Fitting a minibinder to an Azospirillum carrier domain

The surface this binder covers is mostly helical, a patch of leucine, isoleucine and methionine side chains mixed with polar and acidic residues and bordered by loops. It belongs to a carrier domain-containing protein from an unclassified Azospirillum.

The target sequence, which may be one domain of that protein: MIVTQLVATVLKVEPSSVTSETSMKTTPEWDSLRHMELILAIEDRFGLILDGDEIACMTTVGSIHDVLRLKGVMQ

The starting design, a 71-residue minibinder: SYEEERRLKREFLEAVKRYEENPEEISDEEFKEVLSRLPKGVVEALLEIFRLSGKDSEGIISLMEEVLARM

The binder meets the target mainly through its first and third helices. Each variant makes changes to the best binder so far, called the reference, and is compared with it. All structures and outcomes here are computed predictions, not measurements, and real binding may differ.

What happens with Tyr2Phe in the first helix and Phe50Thr in the third?

Prediction: The variant ranks lower and is dropped. Binder Tyr2 rests against target Gly47, Leu48 and Ile49, whereas phenylalanine keeps only Ile49. Binder Phe50 covers target Ser32, which the smaller threonine hardly reaches. Either loss of contact could be responsible.

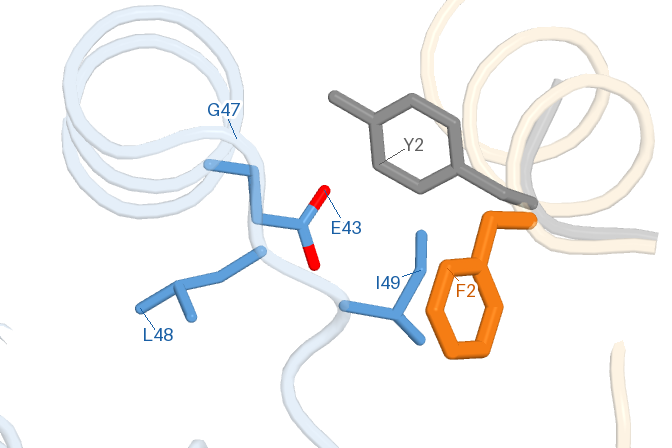
Tyr2Phe near target Gly47, Leu48 and Ile49, with the old side chain gray, the new one orange and target residues blue. In every panel, a dashed line is a polar contact in that particular model; the text goes by what most predictions agree on, which may be fewer bonds.

How do the loop changes Lys55Glu and Asp56Leu fare?

Prediction: They rank about level with the reference, which stays. Binder position 55 trades a hydrogen bond to the backbone of target Pro28 for bonds to target Ser32, but brings a negative charge near target Asp31. Binder Leu56 touches that serine without the aspartate's hydrogen bond. The gains and losses may cancel.

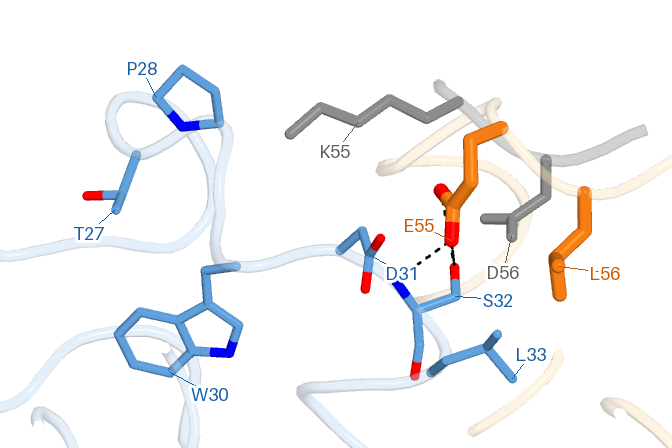
Lys55Glu and Asp56Leu, with target Pro28, Asp31 and Ser32.

What about Leu13Met in the first helix with Ile49Val in the third?

Prediction: The calculation disfavors the pair, so neither is kept. Binder Met13 retains target Leu33 and Glu37 and adds Met36 and Leu40. Binder Ile49 sits among target Met24, Ser32, His35 and Ala56, while valine, one carbon smaller, holds only Met24 and His35. A looser fit there is a plausible cause, though the flexible methionine could also carry a cost.

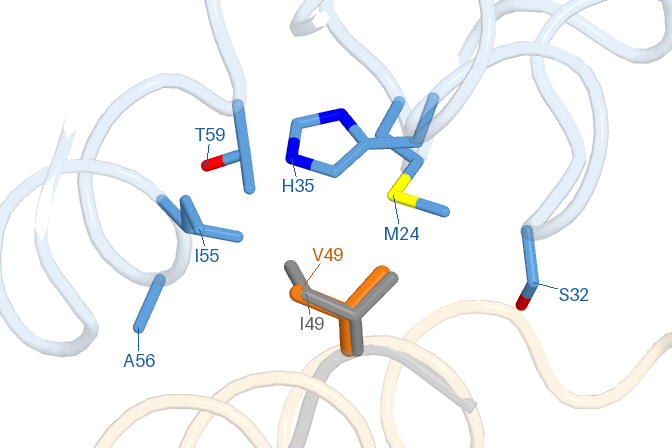
Ile49Val among target Met24, Ser32, His35 and Ala56.

Does Arg6Gln, in the first helix, make a difference?

Prediction: The ranking is essentially unchanged, and the reference stands. Binder Arg6 forms a salt bridge with target Asp44. Glutamine replaces it with hydrogen bonds to Asp44 and the backbone of target Leu40, suggesting that a neutral polar group can stand in for the charge.

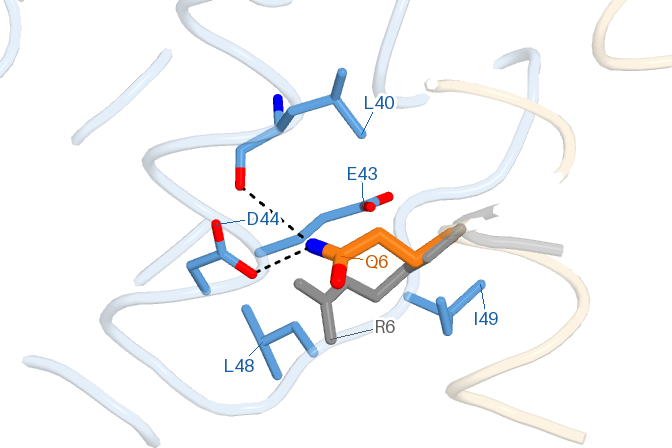
Arg6Gln beside target Leu40, Glu43 and Asp44.

Where does Lys17Arg with Pro39Lys land?

Prediction: It lands about even, and is not adopted. In the binder's first helix, Arg17 does what lysine did, leaning on target Leu33 and pairing with target Glu37. Binder position 39 lies in a loop and makes no consistent contact with the target in either form.

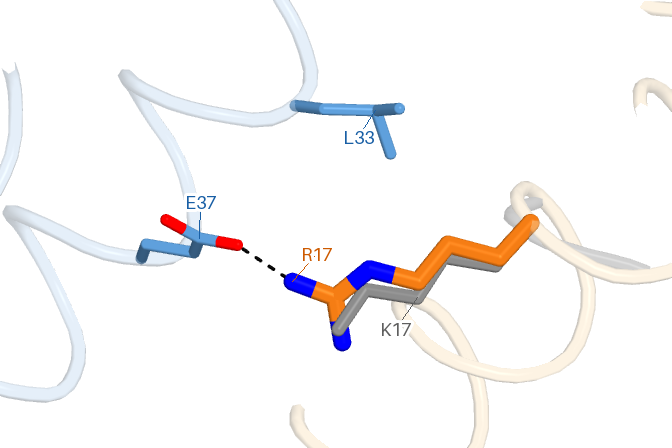
Lys17Arg with target Leu33 and Glu37.

What if Tyr2Phe is paired with Arg10Lys, also in the first helix?

Prediction: The calculation has no clear preference, so the reference remains. Binder Phe2 again gives up target Gly47 and Leu48, while binder Lys10 lies against target Leu40 as arginine did. Since Tyr2Phe is tolerated here, Phe50Thr becomes the likelier cause of the first variant's decline.

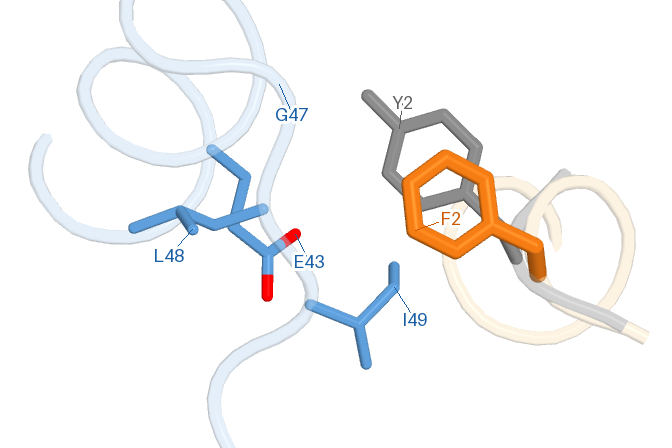
Tyr2Phe beside target Glu43, Gly47, Leu48 and Ile49.

And Tyr2Phe with Arg51Lys in the third helix?

Prediction: This variant roughly ties with the reference and does not replace it. Neither side chain at binder position 51 holds a steady contact with the target, and binder Phe2 keeps only target Ile49. The tyrosine hydroxyl appears dispensable.

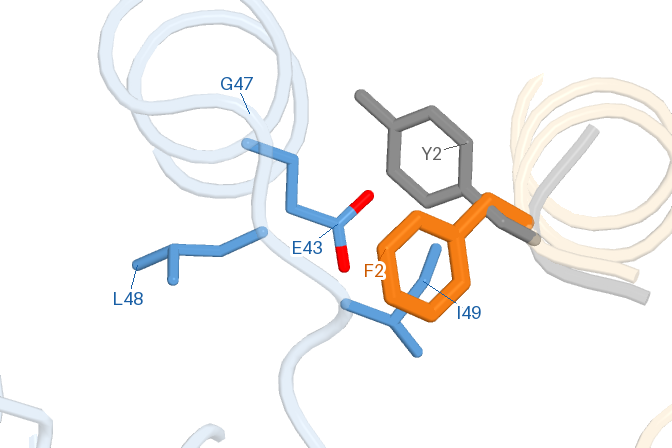
Tyr2Phe and the target loop residues Gly47, Leu48 and Ile49.

What does Phe50Met do by itself?

Prediction: It is neither favored nor disfavored, and phenylalanine stays. Methionine covers target Ser32 much as the ring did. An aromatic group therefore seems unnecessary at binder position 50 when another sizeable nonpolar side chain takes its place.

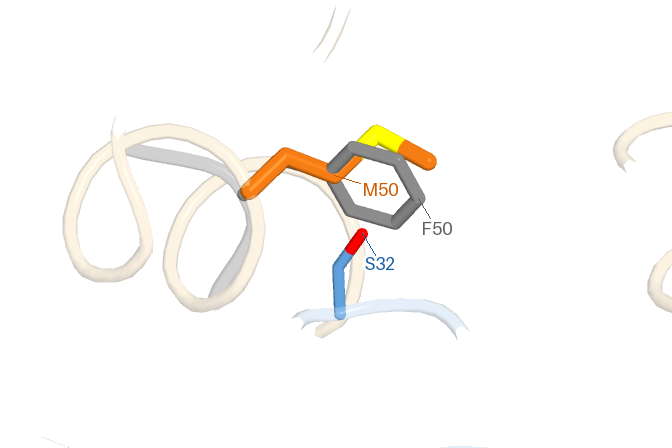
Phe50Met next to target Ser32.

How does Val16Ala, in the first helix, compare?

Prediction: It ranks higher and becomes the new reference. Binder Val16 presses against target Leu33, which alanine only grazes, and binder Lys17 also loses touch with that leucine. In exchange, binder Phe50 now reaches it, and the backbone of binder Ile49 gains a hydrogen bond to target Ser32. Trimming one helix may let another settle more closely, so a change should be judged by its neighbors' contacts as well as its own.

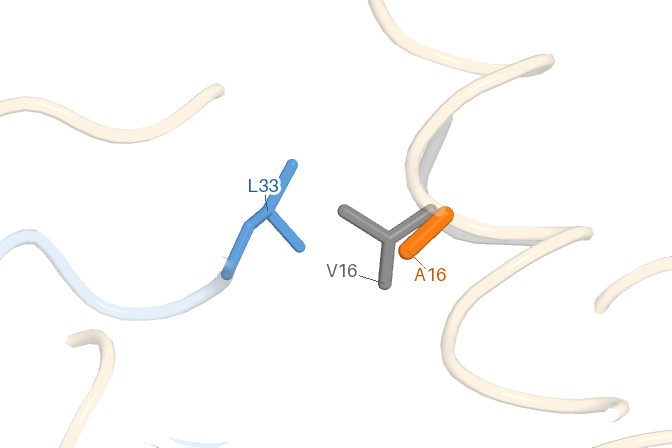
Val16Ala next to target Leu33.

With Ala16 in the binder, what is the effect of Arg10Lys alone?

Prediction: The rank holds steady, and arginine is retained. Both side chains lie against target Leu40, probably through the hydrocarbon stems that carry their charges.

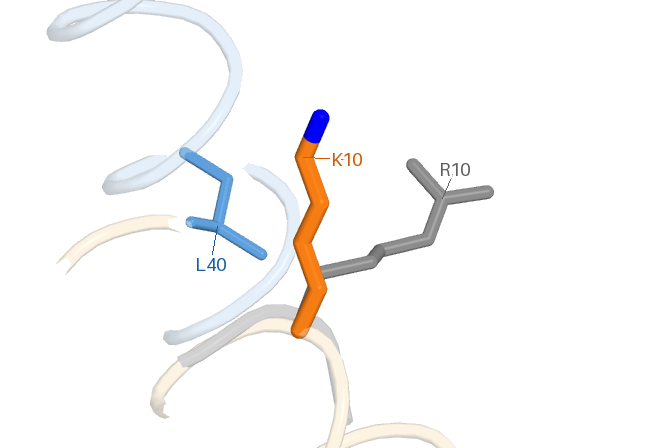
Arg10Lys beside target Leu40.

What comes of Arg10Met together with Phe50Gln?

Prediction: The pair is strongly disfavored and is discarded. Binder Met10 still meets target Leu40. Binder Gln50 forms a hydrogen bond with target Ser32 but leaves target Leu33, while binder Ile49 loses its backbone bond to that serine and its contact with target Ala56. Binder Glu20 also ends up near the like charge of target Asp31. A polar residue at position 50 may unsettle the local fit, although the lost charge at position 10 could contribute.

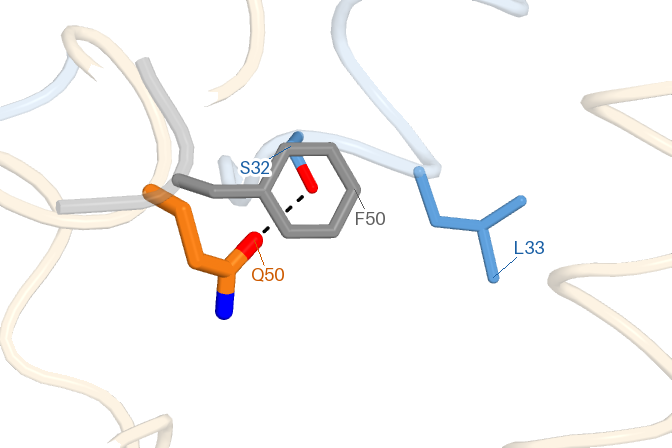
Phe50Gln with target Ser32 and Leu33.

How does the calculation treat Val42Gln and Phe50Tyr, both in the third helix?

Prediction: It ranks them far lower, leaving the reference in place. Binder Val42 makes a nonpolar contact with target Ile55, which glutamine abandons, only brushing target Leu50 and Gly52. Binder Tyr50 keeps target Ser32 but loses Leu33, and the backbone bond from binder Ile49 disappears again. Both changes put polar groups into nonpolar contacts, a likely cost that cannot be assigned to either alone.

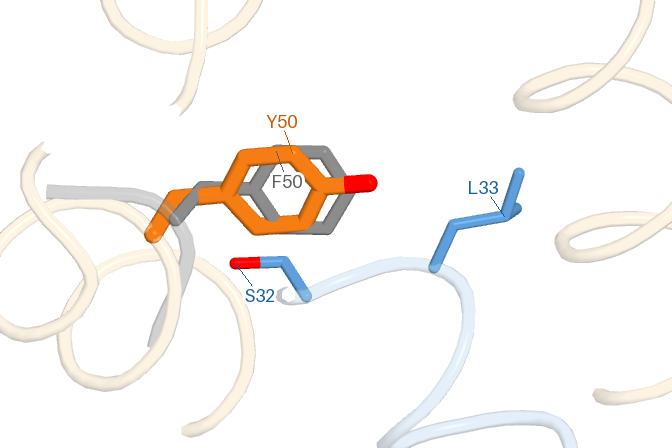
Phe50Tyr with target Ser32 and Leu33.

What follows from Lys17Glu in the first helix and Ser53Asp in the third?

Prediction: The calculation favors this variant, and both changes join Val16Ala in the reference. Binder Lys17 has only a marginal hold on target Leu33 and Glu37 by now. Glutamate finds a salt bridge with target Arg34, despite lying near the negative Glu37. Binder Ser53 merely skims target Met24, Asp31 and Ser32, whereas aspartate fits against them and forms hydrogen bonds with the serine's side chain and backbone. Either new carboxylate, or both, could explain the gain.

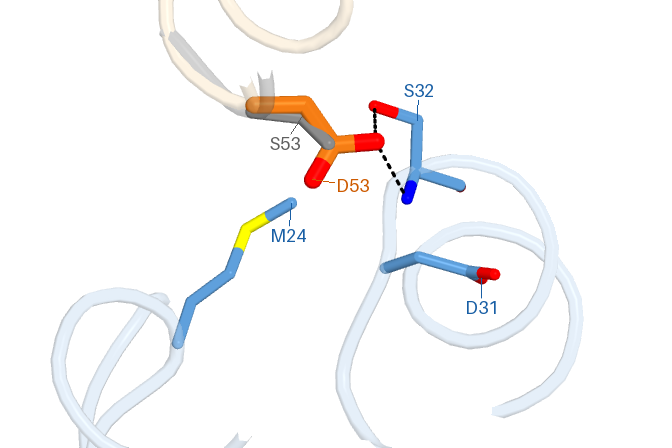
Ser53Asp among target Met24, Asp31 and Ser32.

Does Arg37Lys, in the second helix, shift the ranking?

Prediction: There is no appreciable shift, and the change is not kept. Neither side chain engages the target consistently, and the swap preserves the positive charge.

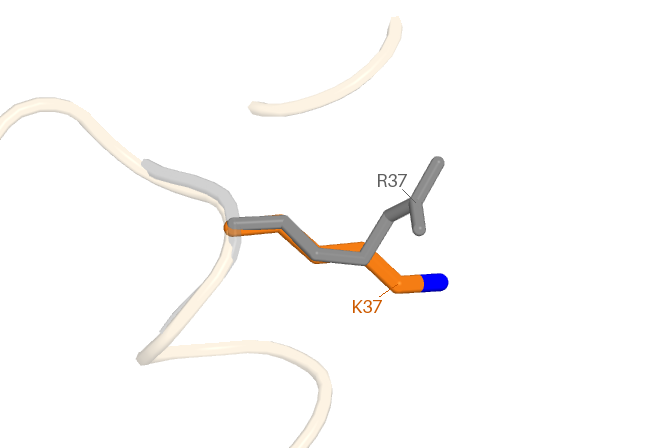
Arg37Lys, with no target residue near enough to be drawn.

What is the result of combining Tyr2Val with Ile49Lys?

Prediction: The variant falls far below the reference and is set aside. Binder Val2 keeps target Ile49 but loses target Leu48. Binder Lys49 still touches target Met24, His35 and Ala56, even adding a hydrogen bond to the alanine's backbone, but binder Asp53 sits less snugly against target Met24 and Ser32. The contacts alone hardly explain so large a drop. Placing a charge in a largely nonpolar site may be costly, though the smaller residue at binder position 2 could share the blame.

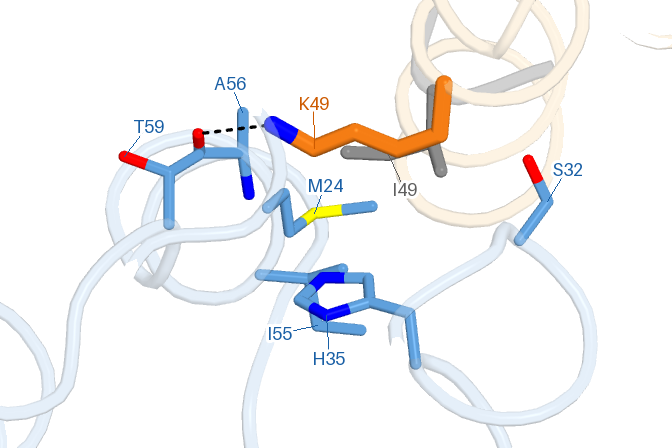
Ile49Lys among target Met24, Ser32, His35 and Ala56.

How does Arg10Lys fare alongside Leu47Ile in the third helix?

Prediction: The outcome is about the same, so the reference holds. Binder Lys10 preserves the contact with target Leu40, and binder position 47 has no regular partner on the target before or after. A few contacts shift elsewhere without evident effect.

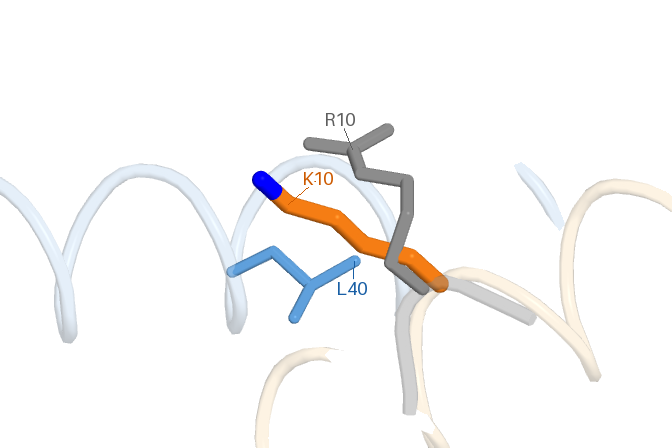
Arg10Lys with target Leu40.

The best design overall carries Val16Ala, Lys17Glu and Ser53Asp. It ranks higher than the starting design, and its interface is predicted with confidence.

Its sequence: SYEEERRLKREFLEAAERYEENPEEISDEEFKEVLSRLPKGVVEALLEIFRLDGKDSEGIISLMEEVLARM

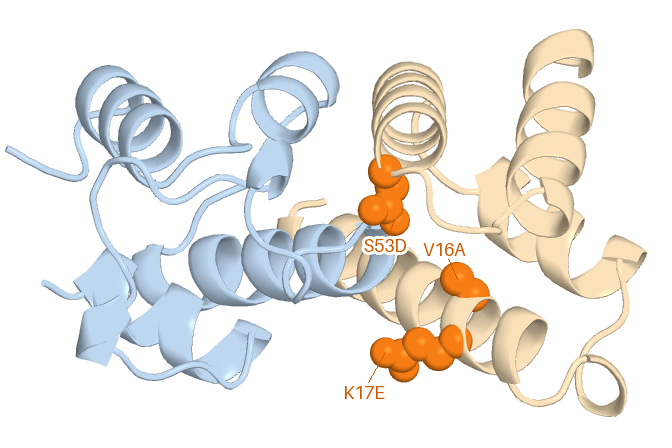
The final complex, with the target pale blue, the binder pale orange and the side chains changed by Val16Ala, Lys17Glu and Ser53Asp as orange spheres.

For this target, the predictions favor a nonpolar face on the binder's third helix: Val42 against target Ile55, Leu46 against target Met36, Ile49 among target Met24, His35 and Ala56, and Phe50 over target Ser32 and Leu33. Methionine also serves at position 50 in the starting design. On the binder's first helix, Leu13 rests on target Leu33 and Leu40, and a small alanine is preferred to valine at position 16.

Around that center, the favored design gives its charged groups specific partners. Binder Arg6 and Lys9 pair with target Asp44 and Glu43, while binder Glu17 and Asp53, favored together, engage target Arg34 and Ser32. The binder tolerates phenylalanine at position 2, glutamine at 6 and lysine at 10. The predictions argue against polar replacements at binder positions 42 and 50, and against a smaller or charged side chain at 49, with the caution that each of these appears only alongside a second change.